The surface this nanobody covers lies on a Par3/HAL N-terminal domain-containing protein from Oomycota. Helices there present tryptophan, histidine and glutamine side chains, and beside them a strand and several loops form a patch flanked by positive charges.

Target sequence: MDKAKAGPREDNMKIMVHVLDKTIVVSCGTGSQRMQWLGHVGIARYDEEHLQGWLQLGKPAKITSSAGVPFQANDVICEVLQDKDHVYVEPTRQP

Starting nanobody (VHH): EVQLVESGGGVVQPGGSLRLSCAASGFIYDDDPMYWYRQAAGIERELIATILPDDITAYVDSVKGRFTISRDNSENTMYLQMNSLRAEDTGLYYCARDDEDTWGSDYWGQGTLVTVSS

A model of the two together, with the target as the first chain:
Amino acid sequence: MDKAKAGPREDNMKIMVHVLDKTIVVSCGTGSQRMQWLGHVGIARYDEEHLQGWLQLGKPAKITSSAGVPFQANDVICEVLQDKDHVYVEPTRQP
Amino acid sequence: EVQLVESGGGVVQPGGSLRLSCAASGFIYDDDPMYWYRQAAGIERELIATILPDDITAYVDSVKGRFTISRDNSENTMYLQMNSLRAEDTGLYYCARDDEDTWGSDYWGQGTLVTVSS
């Protein structure tokens, strides 16, 4: 069993992205992507089979922490989140 | 601020092909989602294709298998390859992307006209 890769600056960062009734685990590498990117990935993957969640849900309208604090669209993931943090995506459309 | 300019529209016969381009100026982030929309006369603008993070592509059923979205980040340009065109594909085609600073906002081009007629 190899625990390699949990360092102070992670390169296999994963975020728990909540979209409505689903939780999507998104691999972010070093987390250099923006929060907006994370919302789009979560919404796309809401459709597990075809990755077309945008047809039903549109785009991310807001992302909040588990405490309800909103993120800015251009926040950088590794600057505002840690590995295995939870975020909550509000889409522009509801099913 | 990003500006988007579509080109490549024109008149083609049914079964023909066109390649649309969406040239960007300003900043485009790699892996940012980009979109193609179309608008036929009397119909609301329809999202038809997107290129998502990690170059995952998605299409509405009416164009799937016929249209291919792609991008060349070194030229700051997105493309829509349209094959096997049908009369119902006639319309004004727009590229779009999100506003980096605000949720849910889009930047839009002016559109390029595609006419499919015999």
């Amino acid at each position: 069993m190899d625990k390699a890769k949990a360092g102070p600056r992670e390169d296999n960062m994963k975020i728990m992205v909540h979209v409505l009734d689903k939780t999507i685990v998104v691999s972010c590498g070093t987390g250099s992507q923006r929060m907006q990117w994370l919302g789009h990935v979560g919404i796309a993957r809401y459709d597990e089979e075809h990755l077309q969640g945008w047809l039903q849900l549109g785009k991310p309208a807001k992302i909040t922490s588990s405490a309800g604090v909103p993120f800015q669209a251009n926040d950088v993931i590794c600057e505002v989140l840690q590995d295995k943090d939870h975020v909550y995506v509000e889409p522009t459309r509801q099913p | 601020e990003v500006q988007l300019v579509e080109s490549g529209g024109g008149v083609v016969q049914p079964g023909g092909s066109l390649r649309l381009s969406c040239a960007a100026s300003g900043f485009i982030y790699d892996d940012d989602p980009m979109y193609w929309y179309r608008q036929a006369a009397g119909i609301e603008r329809e999202l038809i294709a997107t290129i998502l993070p990690d170059d995952i592509t998605a299409y509405v059923d009416s164009v799937k298998g016929r249209f291919t979205i792609s991008r060349d980040n070194s030229e700051n340009t997105m493309y829509l390859q349209m094959n096997s065109l049908r009369a119902e594909d006639t319309g004004l085609y727009y590229c779009a992307r999100d506003d980096e600073d605000t949720w849910g906002s889009d930047y839009w081009g002016q559109g390029t006209l595609v006419t499919v007629s015999s």

All structures and outcomes here are computed, and none has been confirmed by experiment. Numbering is sequential along each chain, with no antibody scheme, and every swap is in the binder.

At the start, binder W103 in CDR3 nestles against target M35, Q36, P60 through I63, Q72 and A73. Binder D98 and D106 pair with target K59, CDR1 rests on target R34 and H40, and CDR2 and the nearby framework cover target W54. This design is the first lead.

## Round 1: L52T

L52T leaves predicted binding unchanged, and the starting design remains the current lead. In CDR2, L52 only grazes target A44, and the shorter, more polar threonine finds no steady partner. The swap probably gives up little.

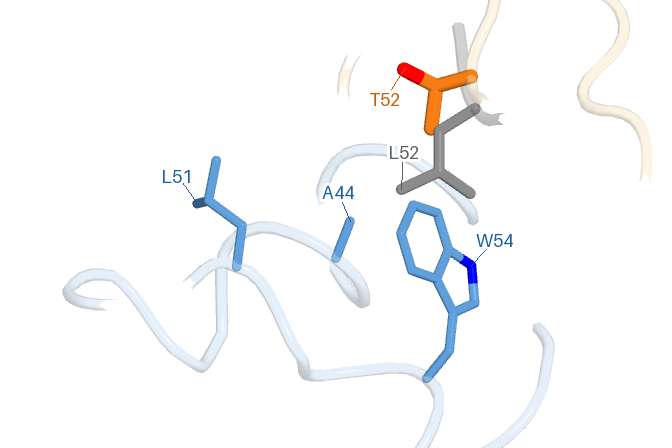
L52T near target A44, L51 and W54, with the old side chain gray, the new one orange and target residues blue. In every panel, a dashed line is a polar contact in that particular model; the text goes by what most predictions agree on, which may be fewer bonds.

## Round 2: P33G and W103S

With P33G and W103S, the design is predicted to bind worse and is dropped. Binder P33 lies against target H40, while W103 covers its broad patch and hydrogen bonds to the target F71 backbone. The variant cannot be placed reliably. Losing the large indole ring is a plausible cause, although glycine could also loosen CDR1.

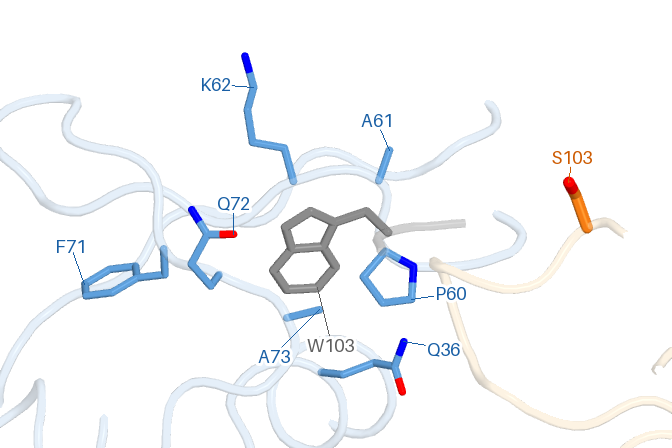
W103S laid onto the earlier pose, among target Q36, P60, A61, K62, F71, Q72 and A73.

## Round 3: T50A and D98Q

T50A with D98Q ranks level with the current lead, which stays. Alanine at 50 still touches target W54. Glutamine at 98 keeps the hydrogen bond to target H40 but loses the K59 salt bridge and Q36 packing, and binder D99 loses its backbone bond to target Q36. The charge at 98 appears dispensable here.

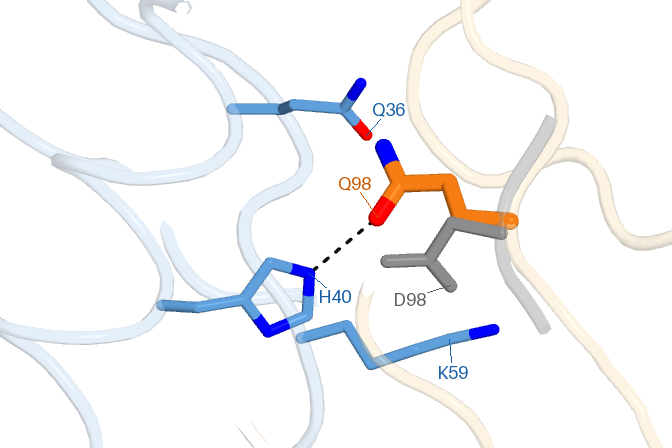
D98Q beside target Q36, H40 and K59.

## Round 4: P53F and S105F

Predicted binding holds steady after P53F and S105F, and neither is kept. In CDR2, phenylalanine preserves proline's contact with target W37 and also reaches H40. In CDR3, S105 has no stable contact, and its replacement merely brushes target K59. The added aromatic surface brings no evident benefit.

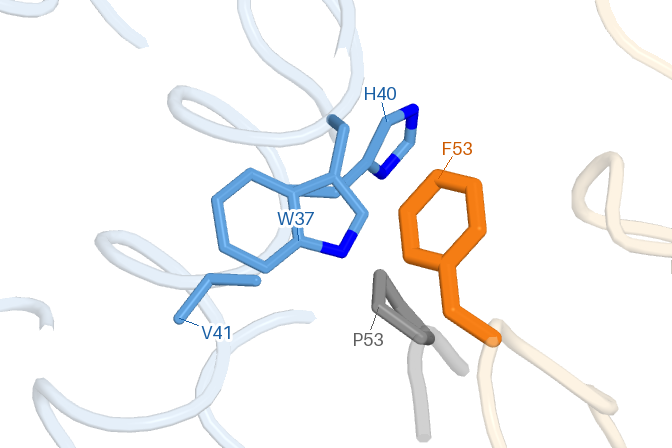
P53F with target W37, H40 and V41.

## Round 5: G104Y

G104Y makes the nanobody less likely to bind, by the model, and is discarded. Binder G104 sits next to W103 and lightly touches target P60. The variant has no dependable pose, so the cause is an inference: a bulky ring may crowd this spot or disturb the bend of CDR3.

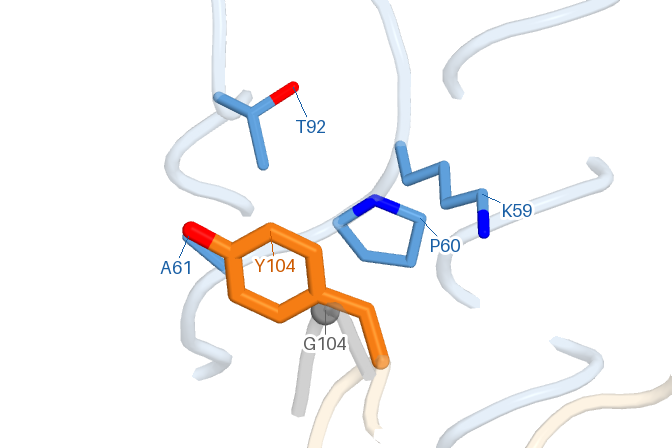
G104Y near target K59, P60, A61 and T92.

## Round 6: Y29S, P53K and D98F

The combination of Y29S, P53K and D98F ranks lower and is set aside. In the current lead, Y29 leans on target R34, P53 on target W37, and D98 bonds to target H40 and K59. The variant's placement is uncertain. Phenylalanine cannot supply those polar bonds, but the lost ring at 29 or new charge at 53 could matter too.

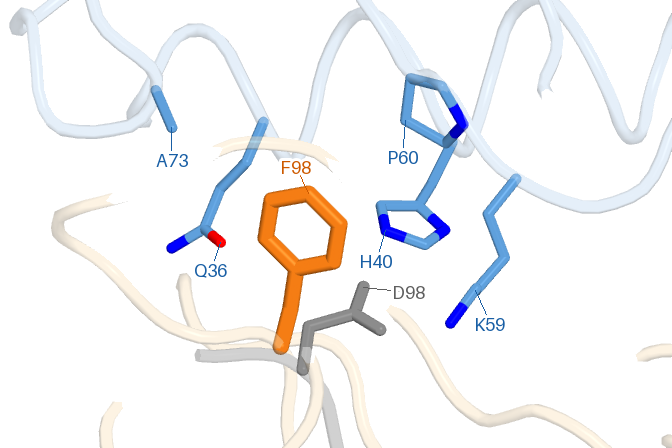
D98F among target Q36, H40, K59, P60 and A73.

## Round 7: D31N and D98N

With D31N and D98N, the design is predicted to bind about as well, so the current lead stands. Either residue at 31 skims target W37. Binder N98 gives up the target K59 salt bridge and Q36 packing yet retains the bond to H40. As in round 3, a neutral amide seems an adequate substitute.

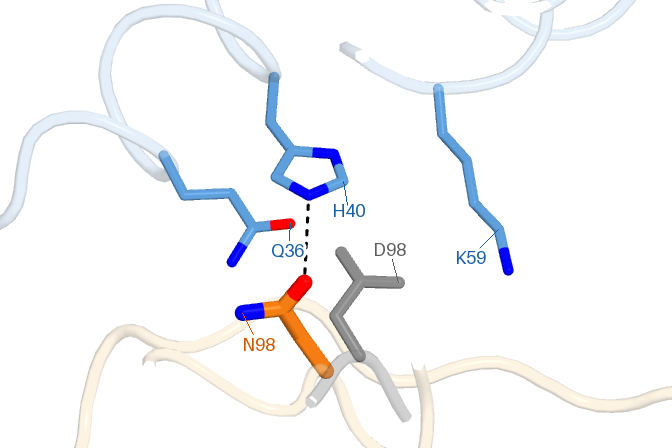
D98N beside target Q36, H40 and K59.

## Round 8: P53A, D99R and G104A

P53A, D99R and G104A together leave the ranking much the same and are not adopted. Binder A53 still meets target W37. Position 99 bonds to target Q36 through its backbone, which may explain why charge reversal is tolerated. Binder A104 lightly contacts target K59, P60, A61 and T92, suggesting room for a methyl group where tyrosine fares poorly.

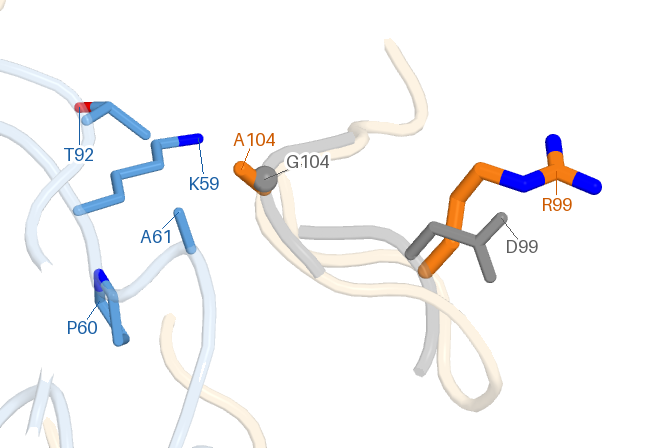
G104A and D99R, with target K59, P60, A61 and T92.

## Round 9: L52K, A58S and W103F

Predicted binding is reduced by L52K, A58S and W103F, and the set is dropped. Beforehand, L52 grazes target A44, A58 rests on target Q52 and W54, and W103 spans the strand and loop patch. No trustworthy pose emerges afterward, so contacts cannot show whether the new charge, the hydroxyl or the smaller ring is responsible.

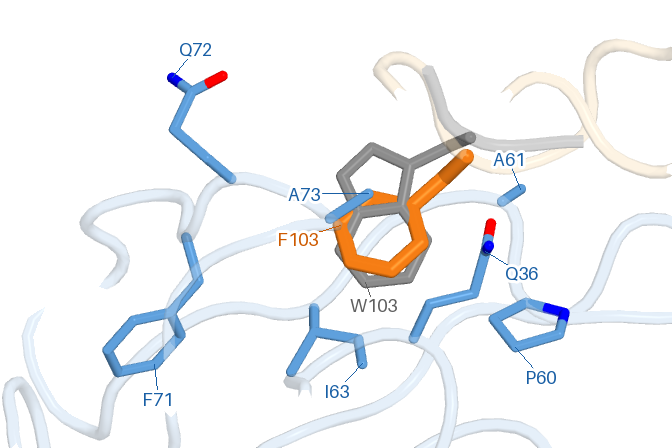
W103F among target Q36, P60, A61, I63, F71, Q72 and A73.

## Round 10: P33A, A58G and D101Y

The design carrying P33A, A58G and D101Y is predicted to bind better and becomes the current lead. Binder A33 keeps proline's contact with target H40, while G58 retains only a light touch on target Q52 and W54. Binder Y101 lies against target N74, replacing aspartate's hydrogen bond, and binder D31 now settles onto target W37. New aromatic packing or a subtle reseating of CDR1 could help, but no swap is isolated.

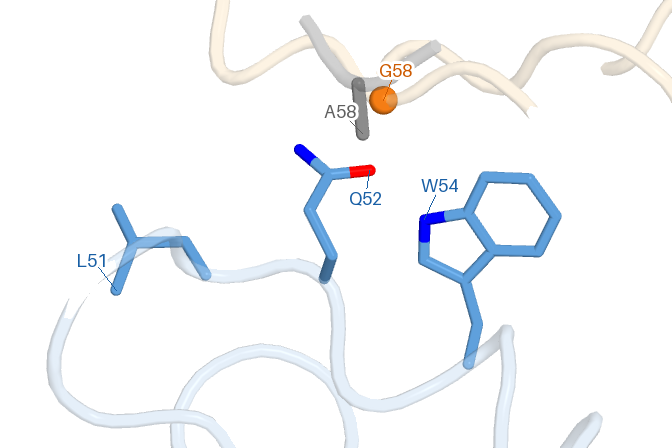
A58G near target L51, Q52 and W54.

## Round 11: D31I, Y59R and G104R

After D31I, Y59R and G104R, the design ranks far lower and is discarded. In the current lead, D31 contacts target Q33 and W37 and bonds to the R34 backbone, which an isoleucine side chain cannot do. Binder Y59 makes a backbone bond to target Q52, and G104 skims target K59 and P60. The variant's pose is unresolved, though a long, positive side chain beside target K59 may contribute to the loss.

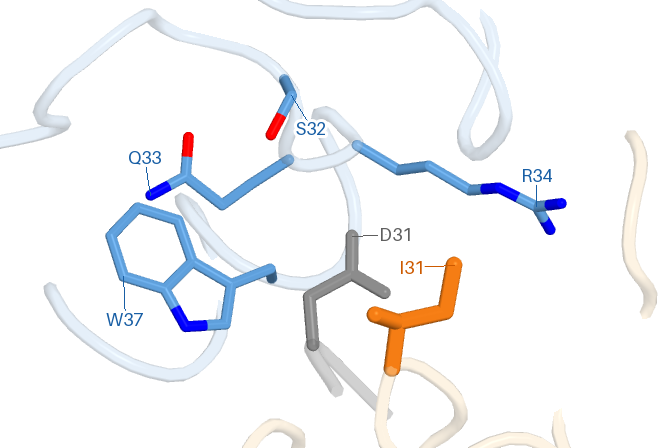
D31I with target S32, Q33, R34 and W37.

## Round 12: D98G

The D98G variant is predicted to bind more weakly and is not kept. Glycine loses both the hydrogen bond to target H40 and the K59 salt bridge, and binder D99 releases target Q36. New bonds from binder Y37 to target K59 and binder E100 to target N74 do not compensate. Since glutamine and asparagine are tolerated, reaching target H40 seems to be this position's main job.

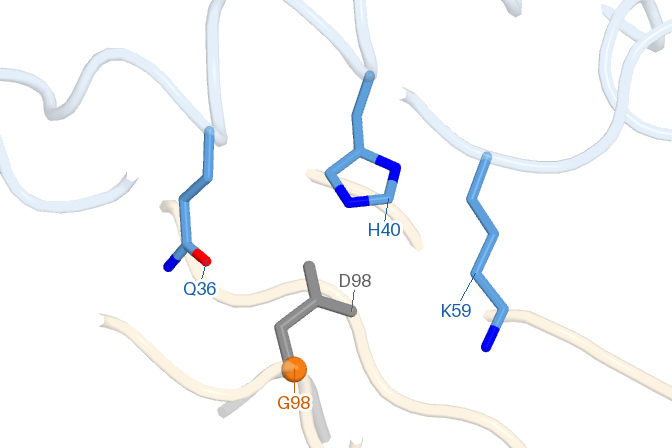
D98G beside target Q36, H40 and K59.

## Round 13: T102R

T102R has no clear effect on predicted binding, and the current lead stays. Threonine and arginine alike make only glancing contact with target Q36 and A73, so this CDR3 side chain probably contributes little to the interface.

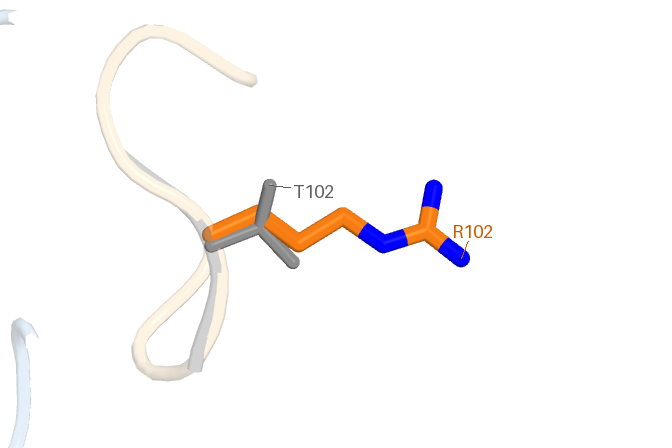
T102R, with no target residue close enough to be drawn.

## Round 14: E100P

With E100P, the nanobody is predicted to bind far more tightly, and it takes over as the current lead. Both residues only brush target R34, Q36, A73 and N74, so the contacts do not explain the gain. Proline restricts the backbone and may hold CDR3 in a shape that suits the target.

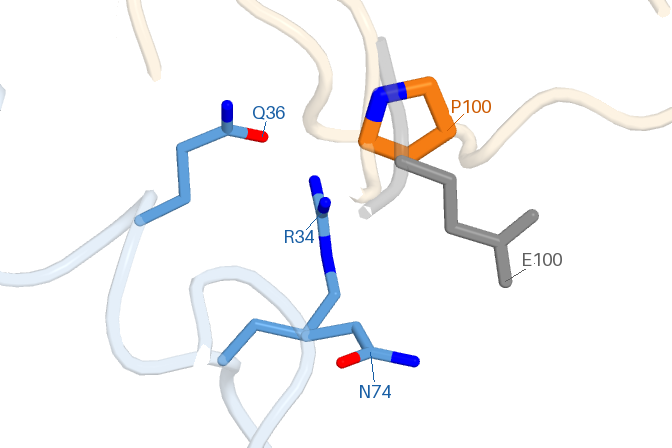
E100P near target R34, Q36 and N74.

## Round 15: P53Q and W103F

P53Q and W103F improve predicted binding, and both are carried forward. Binder Q53 trades proline's packing on target W37 and H40 for a hydrogen bond to W37. Binder F103 keeps most of tryptophan's patch, losing target M35 and the F71 bond. Elsewhere, binder L52 closes onto target W37 and H40, and binder D31 gains a bond to the target R34 backbone. Neither swap can take sole credit, but the contrast with round 9 shows that phenylalanine is acceptable in this setting.

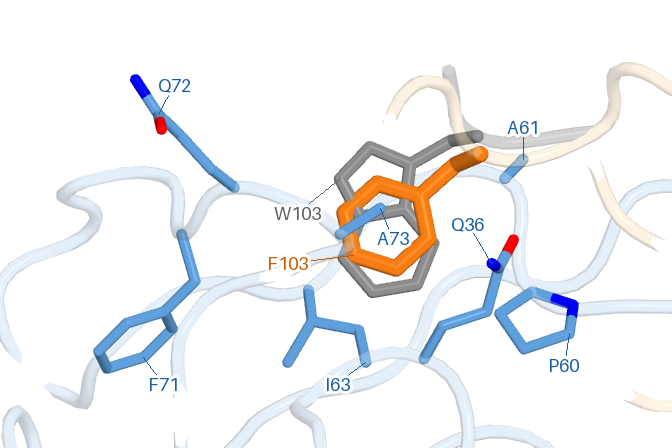
W103F with target Q36, P60, A61, I63, F71, Q72 and A73.

## Round 16: T50L and D99S

By the model, T50L and D99S make the design much less likely to bind, and both are dropped. Position 50 still meets target W54, and 99 keeps its backbone bond to target Q36. However, binder L52 and Q53 lose their hold on target W37, and binder Y101 leaves target N74, while binder Y35 and V60 gain contacts with target H40 and W54, respectively. The bulkier leucine may displace CDR2, though D99S cannot be excluded.

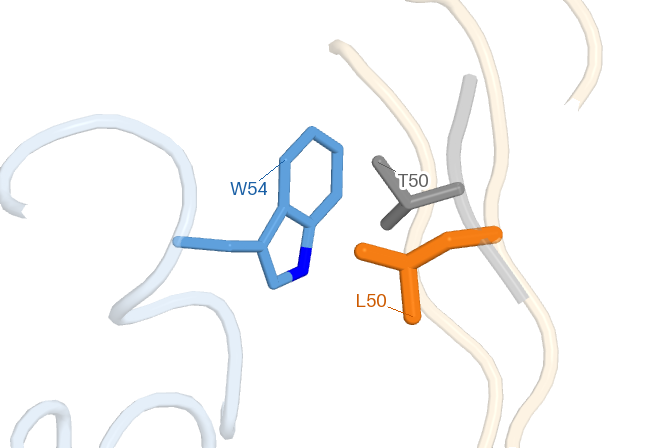
T50L beside target W54.

## Round 17: A33T, D98Y and F103T

Predicted binding falls sharply with A33T, D98Y and F103T, leaving the current lead in place. Binder T33 adds hydrogen bonds to target Q36, and Y98 exchanges aspartate's bonds to target H40 and K59 for one to the P60 backbone. Binder T103 retains only target A61. The pose shifts, pulling binder D31 from target R34 and W37, and binder T50 from target W54. The new bonds apparently cannot offset these losses.

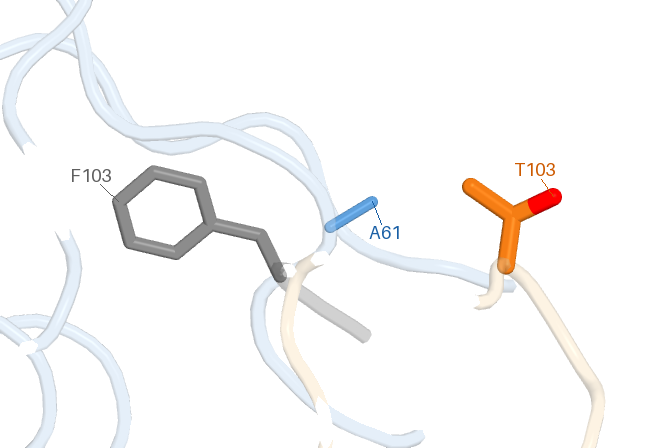
F103T near target A61, with the old binder laid onto the new pose.

## Round 18: D55M, Y59N and F103L

D55M, Y59N and F103L yield a design predicted to bind worse, and none is retained. Position 55 loses a faint contact with target L51, while 59 keeps its backbone bond to target Q52. Binder L103 covers much of phenylalanine's patch but misses target Q72, and binder D98 loses its salt bridge to target K59. Leucine may fill the patch less well than a flat ring, although its effect is not isolated.

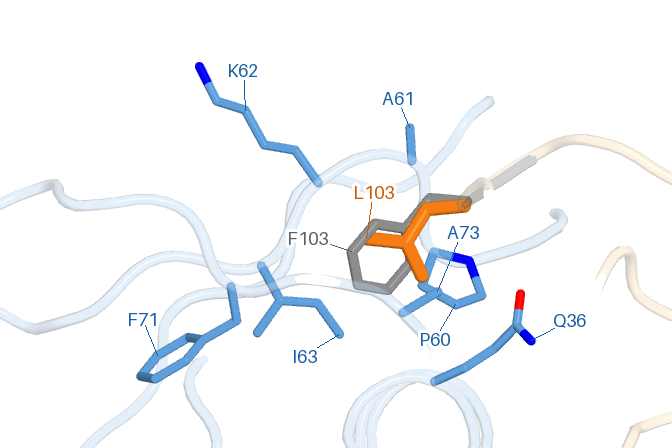
F103L among target Q36, P60, A61, K62, I63, F71 and A73.

## What the target asks of a binder

The best design overall comes from round 15. It carries P33A, P53Q, A58G, E100P, D101Y and W103F, ranks far higher than the start, and has a confidently predicted interface.

Final sequence: EVQLVESGGGVVQPGGSLRLSCAASGFIYDDDAMYWYRQAAGIERELIATILQDDITGYVDSVKGRFTISRDNSENTMYLQMNSLRAEDTGLYYCARDDPYTFGSDYWGQGTLVTVSS

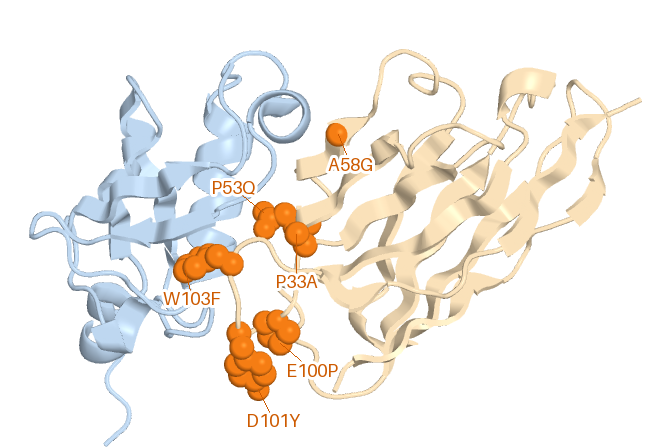
The final complex, with the target pale blue, the binder pale orange and side chains that differ from the start as orange spheres.

The predictions favor an interface built around CDR3. An aromatic ring at binder 103 covers target Q36, P60 through I63, Q72 and A73. A polar side chain at binder 98 hydrogen bonds to target H40, with its charge apparently optional, while binder D106 pairs with target K59. Proline at binder 100 is the only gain traced to a single swap, and in the final complex its backbone bonds to target R34. Binder 104 is best kept small, its backbone bonding to that of target P60.

Around this core, the favored design sets binder Y29, D31 and D32 against target R34, binder L52 and Q53 against target W37, and binder Y101 against target N74. Compact residues at binder 33 and 50 meet target H40 and W54, respectively. Binder 99 and 102 tolerate even arginine.

The predictions most directly disfavor glycine at 98 and a bulky ring at 104. With less certainty, because the swaps come in groups, they also disfavor small or aliphatic residues at 103, aromatics at 98, isoleucine at 31 and leucine at 50.